# Designing a nanobody against the response regulator MtrA

The target is MtrA, a DNA-binding response regulator from Pseudomonadota. The binder is a nanobody, and residues are counted sequentially along each chain.

Target sequence: MREPPAMPRSHRQRVKTILVVDDELASAEVLSLILEEEGYRTFCAANGQQGLARVRDVRPHLVVLDYMMPVMNGAEMGAALRASADTRDIRILMNSSLPEDAVRTHFSKYDAFLRKPYNVDVALTLIAKLLNGDQQLR
Starting nanobody, the first reference: QVQLQESGGGLVQAGGSLRLSCAASGNISSLRYIGWYRQAPGKEREFVAAILRSGSTVYADSVKGRFTISRDNAKNTVYLQMNSLKPEDTAVYYCASGFFQYWGQGTQVTVSS

Every structure and every verdict below is a structure prediction model's opinion of the interface; nothing here was measured in a lab.

## p.Leu52Arg with p.Phe100Met

Problem: In the reference, the binder's Leu52 (CDR2) rests on the target's Leu33 and Ile34, while Phe100 (CDR3) only grazes Pro117. What happens if position 52 becomes a long cation and position 100 a flexible methionine?

Solution: Computed binding goes down sharply, and the reference stays. The model settles on no trustworthy placement for either new side chain, so new contacts can't be read. A likely factor is that Arg52 puts charge where leucine met greasy residues, but the two swaps were not separated.

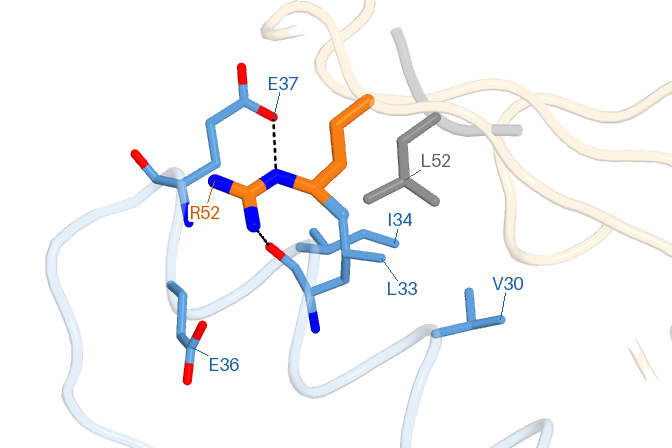
p.Leu52Arg, drawn with the target's Val30, Leu33, Ile34, Glu36 and Glu37; the old side chain is gray, the new one orange and the target's residues blue. Throughout, dashed lines are the polar contacts of just the one model drawn; the text follows the consensus of the predictions, so the two can differ.

## p.Ser56Arg with p.Phe100Tyr

Problem: Ser56 (CDR2) scarcely reaches the target's Glu37, and Phe100 still only grazes Pro117. Can a longer, charged side chain at 56 and an added hydroxyl at 100 find more to hold?

Solution: This pair is predicted to strengthen binding, and both swaps enter the reference. Arg56 lies against Leu33 and forms a salt bridge with Glu36; Tyr100 hydrogen-bonds to Glu24 and Ser27. Opposite charge and new polar contacts plausibly help, though the share owed to each swap is unknown.

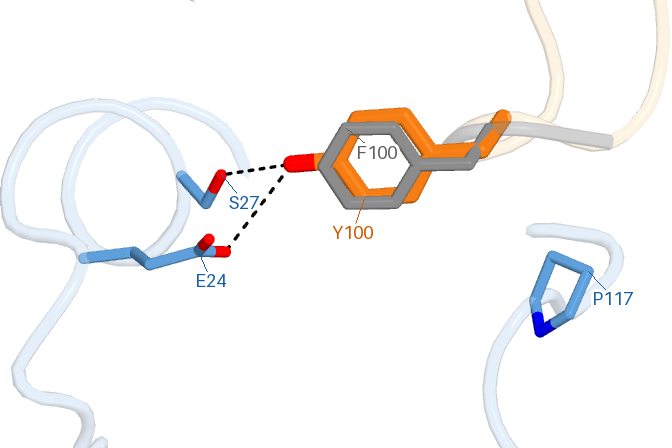
p.Phe100Tyr, with the target's Glu24, Ser27 and Pro117.

## p.Arg32Ile

Problem: Arg32 (CDR1) touches the target's Ile34, Val120 and Leu124 and makes salt bridges with Glu38 and Asp121. Is the greasy contact enough without the charge?

Solution: Predicted binding is reduced, so Arg32 remains in the reference. Ile32 keeps Ile34 and Val120 but loses Leu124 and both salt bridges. The probable reason is that an aliphatic side chain offers nothing polar to the two acids.

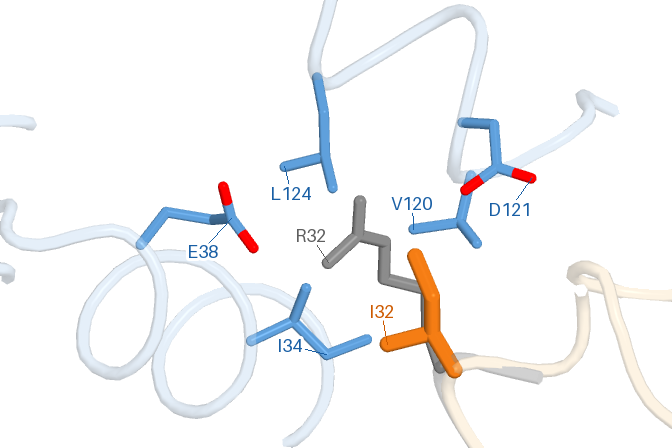
p.Arg32Ile, with the target's Ile34, Glu38, Val120, Asp121 and Leu124.

## p.Arg32Tyr

Problem: The same arginine, with the same greasy contacts and paired acids, can also be exchanged for an aromatic residue that carries a hydroxyl. Does that suit the site?

Solution: Computed binding goes up, and Tyr32 joins the reference. It covers Ile34, Val120, Asp121 and Leu124 and hydrogen-bonds to Asp121, although the salt bridges are gone and neighboring Tyr33 loses its contact with Ile34. A ring with a polar group probably suits a surface that is part greasy, part acidic.

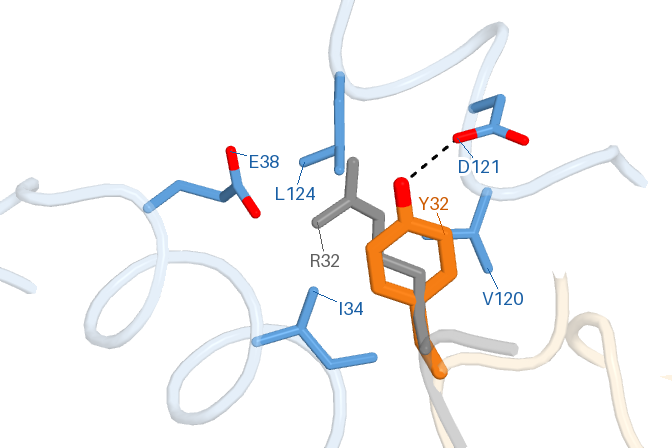
p.Arg32Tyr, with the target's Ile34, Glu38, Val120, Asp121 and Leu124.

## p.Gly98Asn

Problem: Gly98 (CDR3) has no side chain and just brushes the target's Tyr118 and Val120. Would an amide side chain here add useful contact?

Solution: The swap is predicted to weaken binding, and glycine stays. Asn98 does rest on Val120, while Tyr33 gains Ile34 and Val58 gains Ala26. Yet Tyr100 loses its hydrogen bonds to Glu24 and Ser27. Perhaps the added bulk disturbs the loop, costing more than it brings.

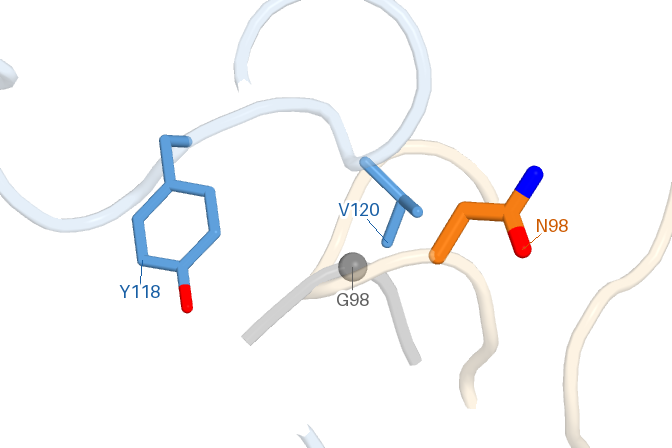
p.Gly98Asn, with the target's Tyr118 and Val120.

## p.Phe99Trp

Problem: Phe99 (CDR3) lies against five target residues: Val30, Leu31, Ile34, Tyr118 and Val120. Could a larger aromatic cover even more?

Solution: Predicted binding is strongly reduced, and the reference keeps Phe99. Trp99 gives up all five contacts and meets Pro117 instead. Leu52 picks up Glu37, but Tyr100 loses both of its hydrogen bonds. The simplest reading is that tryptophan is too big for the space phenylalanine fills.

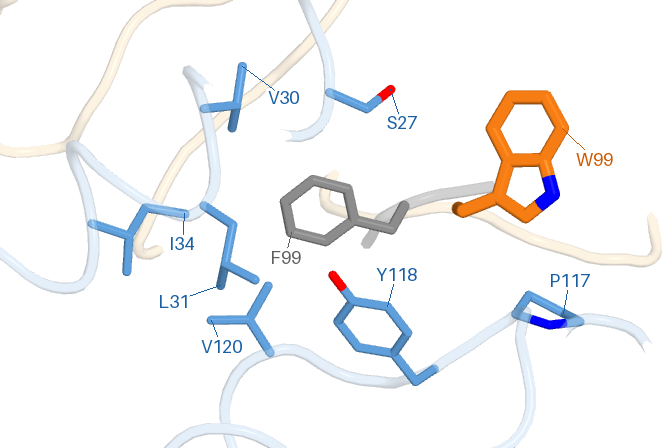
p.Phe99Trp, with the target's Ser27, Val30, Leu31, Ile34, Pro117, Tyr118 and Val120.

## p.Val58Ile with p.Tyr100Arg

Problem: Val58 (CDR2) touches the target's Glu29, Val30 and Leu33; Tyr100 contacts Glu24 and hydrogen-bonds to it and to Ser27. What do a slightly larger aliphatic at 58 and a cation at 100 do?

Solution: Computed binding drops a long way, and neither swap is kept. Ile58 touches the same three residues as valine. Arg100 gains a salt bridge with Glu24 but loses the bond to Ser27. These contacts don't account for so large a fall, and the design can't say which swap is to blame.

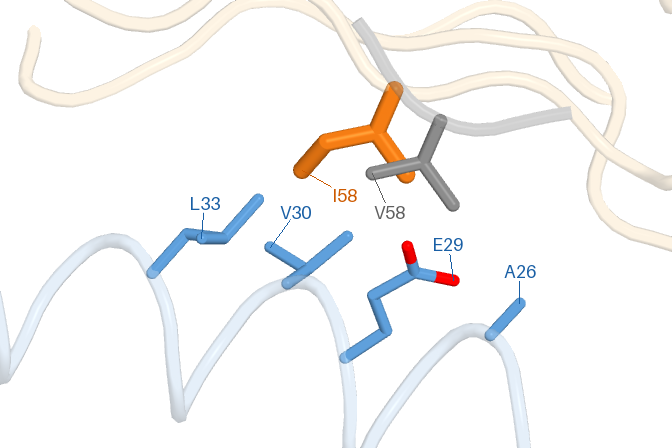
p.Val58Ile, with the target's Ala26, Glu29, Val30 and Leu33.

## p.Val58Leu

Problem: Val58 again, with its contacts to Glu29, Val30 and Leu33, but now changed alone. Does leucine's different shape matter?

Solution: Predicted binding is essentially unchanged, and the reference keeps valine. Leu58 holds only Glu29. Elsewhere, Phe47 loses Val30 and Tyr100 loses its bond to Glu24, while Gln101 gains Pro117. The listed contacts look poorer, so they don't explain the level result.

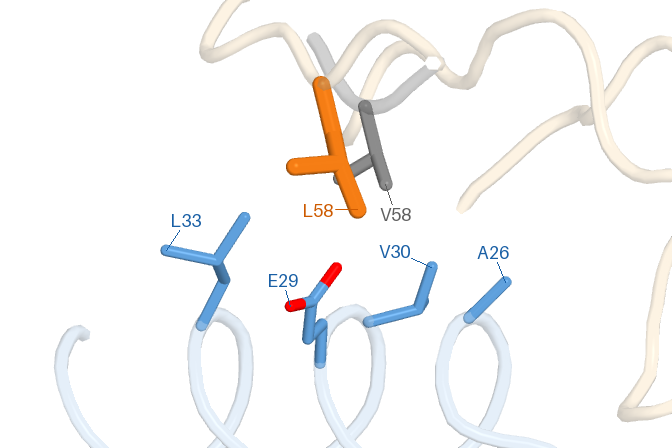
p.Val58Leu, with the target's Ala26, Glu29, Val30 and Leu33.

## p.Ser54Asp with p.Gly98Pro

Problem: Ser54 (CDR2) hydrogen-bonds to the target's Glu37, and Gly98 brushes Tyr118 and Val120. What if position 54 turns acidic and position 98 becomes a rigid proline?

Solution: The pair is predicted to weaken binding severely, and the reference stands. Asp54 sits near Glu37 with the same negative charge, and Pro98 finds no lasting contact. Arg53 gains a salt bridge with Glu37, but Tyr32 shifts from Asp121 to Glu38, and Tyr100 loses its bond to Glu24. Repulsion at Glu37 is a plausible contributor; proline's part can't be separated.

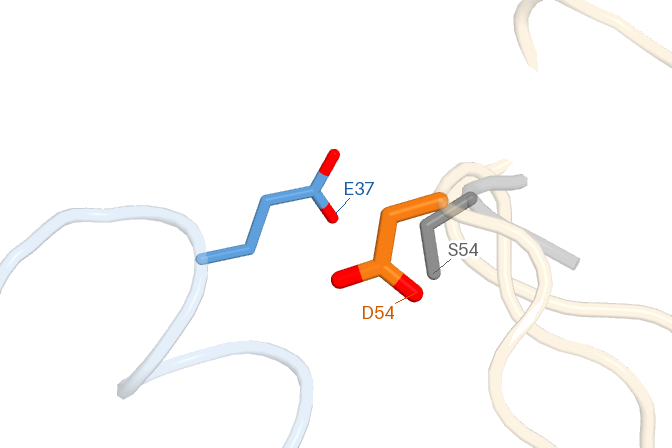
p.Ser54Asp, with the target's Glu37.

## p.Tyr100Val

Problem: Tyr100 makes hydrogen bonds to the target's Glu24 and Ser27 and lies against Glu24. Can a small greasy residue stand in for it?

Solution: Computed binding falls heavily, and tyrosine stays. Val100 has no steady contact with the target. Gln101 gains Pro117, while Arg56 loses Leu33. Valine's side chain can't hydrogen-bond, which probably explains much of the loss.

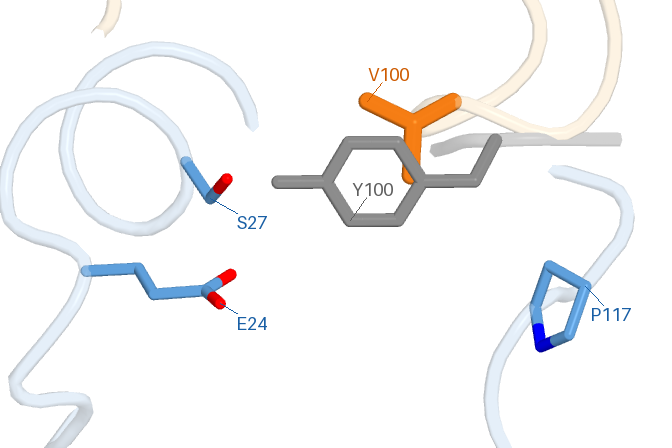
p.Tyr100Val, with the target's Glu24, Ser27 and Pro117.

## p.Tyr33Phe

Problem: Tyr33 (CDR1) rests on the target's Val30, and its hydroxyl has no listed hydrogen bond to the target. Is that hydroxyl needed?

Solution: Predicted binding is improved when it goes, and Phe33 enters the reference. The new side chain keeps Val30 and adds Ile34. A purely greasy ring likely fits better beside these two aliphatic residues.

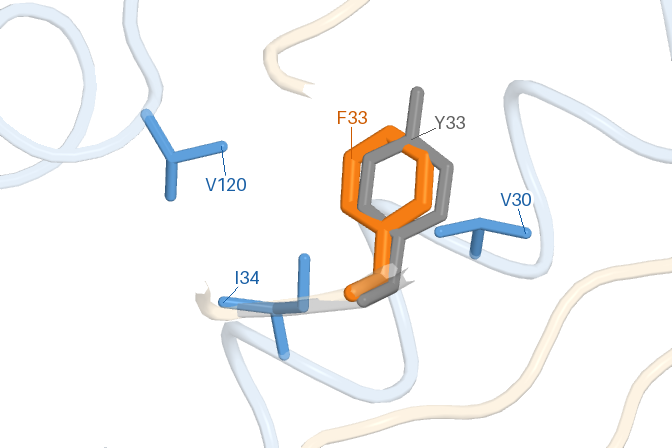
p.Tyr33Phe, with the target's Val30, Ile34 and Val120.

## p.Gly98Ser with p.Tyr100Glu

Problem: Gly98 still brushes Tyr118 and Val120, and Tyr100 still hydrogen-bonds to Glu24 and Ser27. How does the loop fare with a small hydroxyl at 98 and an acid at 100?

Solution: Computed binding goes up, and both swaps are carried forward. Ser98 makes no steady contact. Glu100 leaves its old partners, touches Asn119 and hydrogen-bonds to the backbone of Val120. Gln101 gains Pro117, though Phe47 and Val58 each lose Val30 and Phe99 loses Ile34. The new backbone bond may help, but the gain belongs to the pair.

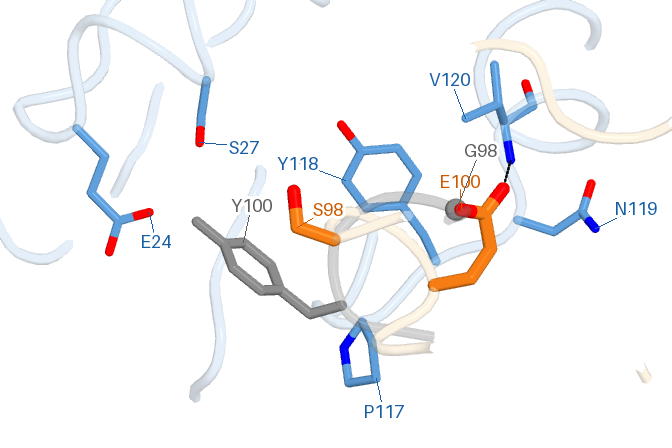
p.Gly98Ser and p.Tyr100Glu, with the target's Glu24, Ser27, Pro117, Tyr118, Asn119 and Val120.

## p.Tyr32Asn

Problem: Tyr32 covers the target's Ile34, Val120, Asp121 and Leu124 and hydrogen-bonds to Asp121. Would a small polar side chain be enough?

Solution: The swap is predicted to weaken binding greatly, so Tyr32 stays in the reference. Asn32 touches only Val120, and Glu100 loses its bond to that residue's backbone. Asparagine is probably too small and too polar to cover the greasy part of this surface.

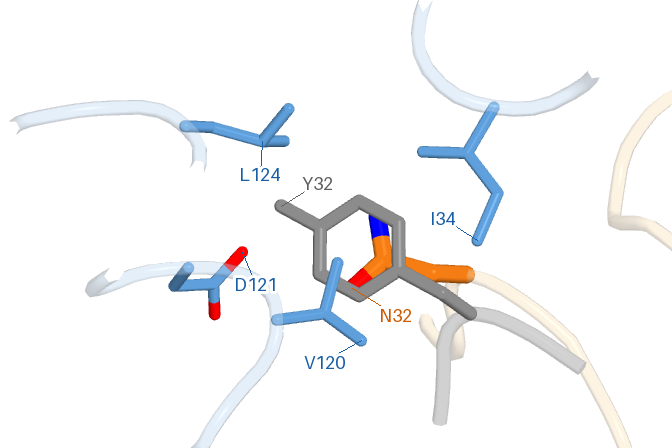
p.Tyr32Asn, with the target's Ile34, Val120, Asp121 and Leu124.

## p.Arg56Tyr with p.Gln101Ser

Problem: Arg56 holds a salt bridge with the target's Glu36, and Gln101 (CDR3) lies against Pro117. What if the first becomes aromatic and the second shrinks?

Solution: Predicted binding is much reduced, and the reference is unchanged. Tyr56 rests on Leu33 without the salt bridge, and Ser101 barely meets Pro117. Phe33 gains Ile34 and Val120 and Phe47 gains Val30, but Glu100 loses its backbone bond. The lost charge pair is a likely cost, though the two swaps remain entangled.

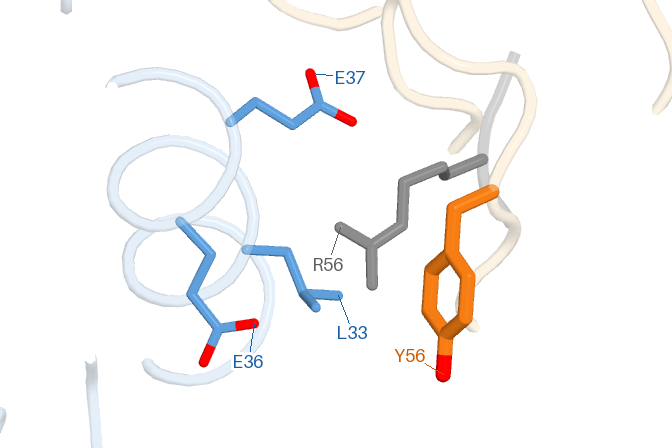
p.Arg56Tyr, with the target's Leu33, Glu36 and Glu37.

## p.Tyr32Ile

Problem: Tyr32 still touches Ile34, Val120, Asp121 and Leu124 and bonds to Asp121. Does isoleucine do any better now that its surroundings have changed?

Solution: Computed binding goes down by a large margin, and tyrosine stays. Ile32 keeps Ile34 and Val120 but loses Asp121 and Leu124. Phe33 gains Ile34 and Phe47 gains Val30, while Glu100 loses its backbone bond. As before, a side chain with no polar group presumably can't serve the acidic part of the site.

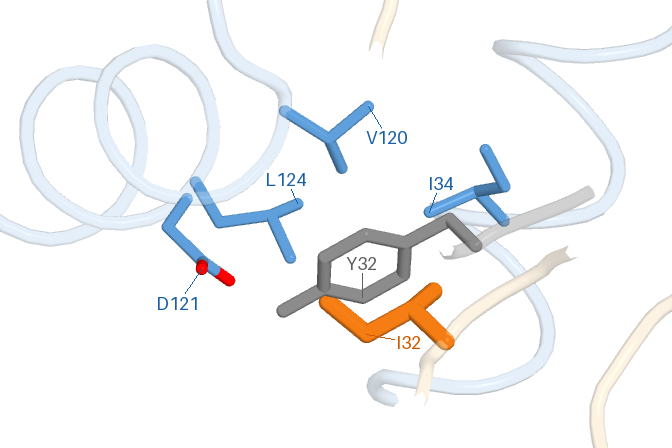
p.Tyr32Ile, with the target's Ile34, Val120, Asp121 and Leu124.

## p.Val58Ile with p.Phe99Leu

Problem: Val58 now only skims the target's Glu29 and Leu33. Phe99 lies against Ser27, Val30, Leu31, Tyr118 and Val120, and its backbone hydrogen-bonds with that of Tyr118. Can two aliphatic side chains do these jobs?

Solution: The pair is predicted to weaken binding strongly, and neither swap is kept. Ile58 rests on Leu33, and Leu99 touches the same five residues but without the backbone bond. Tyr32 loses its bond to Asp121, Leu52 trades Leu33 for Glu37, and Arg56 moves its salt bridge from Glu36 to Glu37. Losing the aromatic ring may matter, but the swaps weren't tested apart.

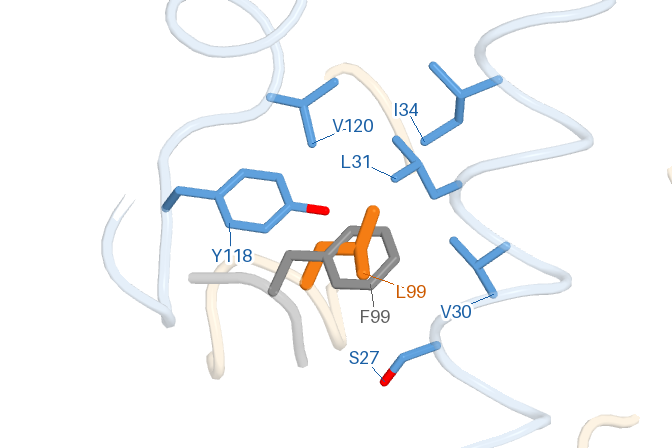
p.Phe99Leu, with the target's Ser27, Val30, Leu31, Ile34, Tyr118 and Val120.

## The final design

The best design is the last reference, carrying p.Arg32Tyr, p.Tyr33Phe, p.Ser56Arg, p.Gly98Ser and p.Phe100Glu, the last reached by way of tyrosine. Its predicted binding is far stronger than the starting nanobody's.

Final nanobody: QVQLQESGGGLVQAGGSLRLSCAASGNISSLYFIGWYRQAPGKEREFVAAILRSGRTVYADSVKGRFTISRDNAKNTVYLQMNSLKPEDTAVYYCASSFEQYWGQGTQVTVSS

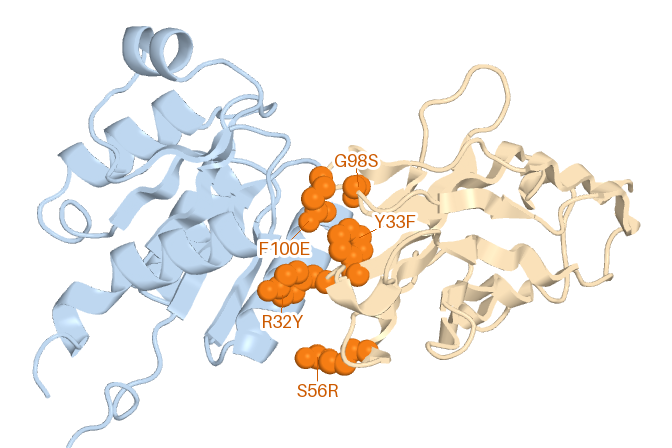
The whole final complex, with the target pale blue, the binder pale orange and the side chains that differ from the start as orange spheres.

## What this target wants from a binder

The predictions favor a binder that covers a greasy patch (Val30, Leu33, Ile34, Val120, Leu124) while answering the acids around it.

Position 32 gives the firmest lesson: tyrosine, both aromatic and polar, is preferred over arginine, isoleucine and asparagine, each compared in a single swap. Position 33 favors phenylalanine over tyrosine. Position 99 favors phenylalanine: tryptophan alone is much worse, and leucine fares badly in a pair.

Near the acids, Arg56 pairs with Glu36 and Ser54 bonds to Glu37. Both look worth keeping, though position 56 was only ever changed alongside another residue, as was position 54. Leu52 appears to belong on its greasy contacts, with the same caution.

Position 100 favors a side chain that can hydrogen-bond. Tyrosine clearly beats valine, and glutamate did well together with Ser98. Arginine, tried only in a pair, did not, so polarity alone is no guarantee. At position 98, small looks safest: asparagine is worse, and proline failed in company. Position 58 tolerates leucine in the one isolated test.

What to avoid, according to the predictions: an acid facing Glu37, extra bulk at 99, and a side chain at 32 that is only greasy or only small and polar.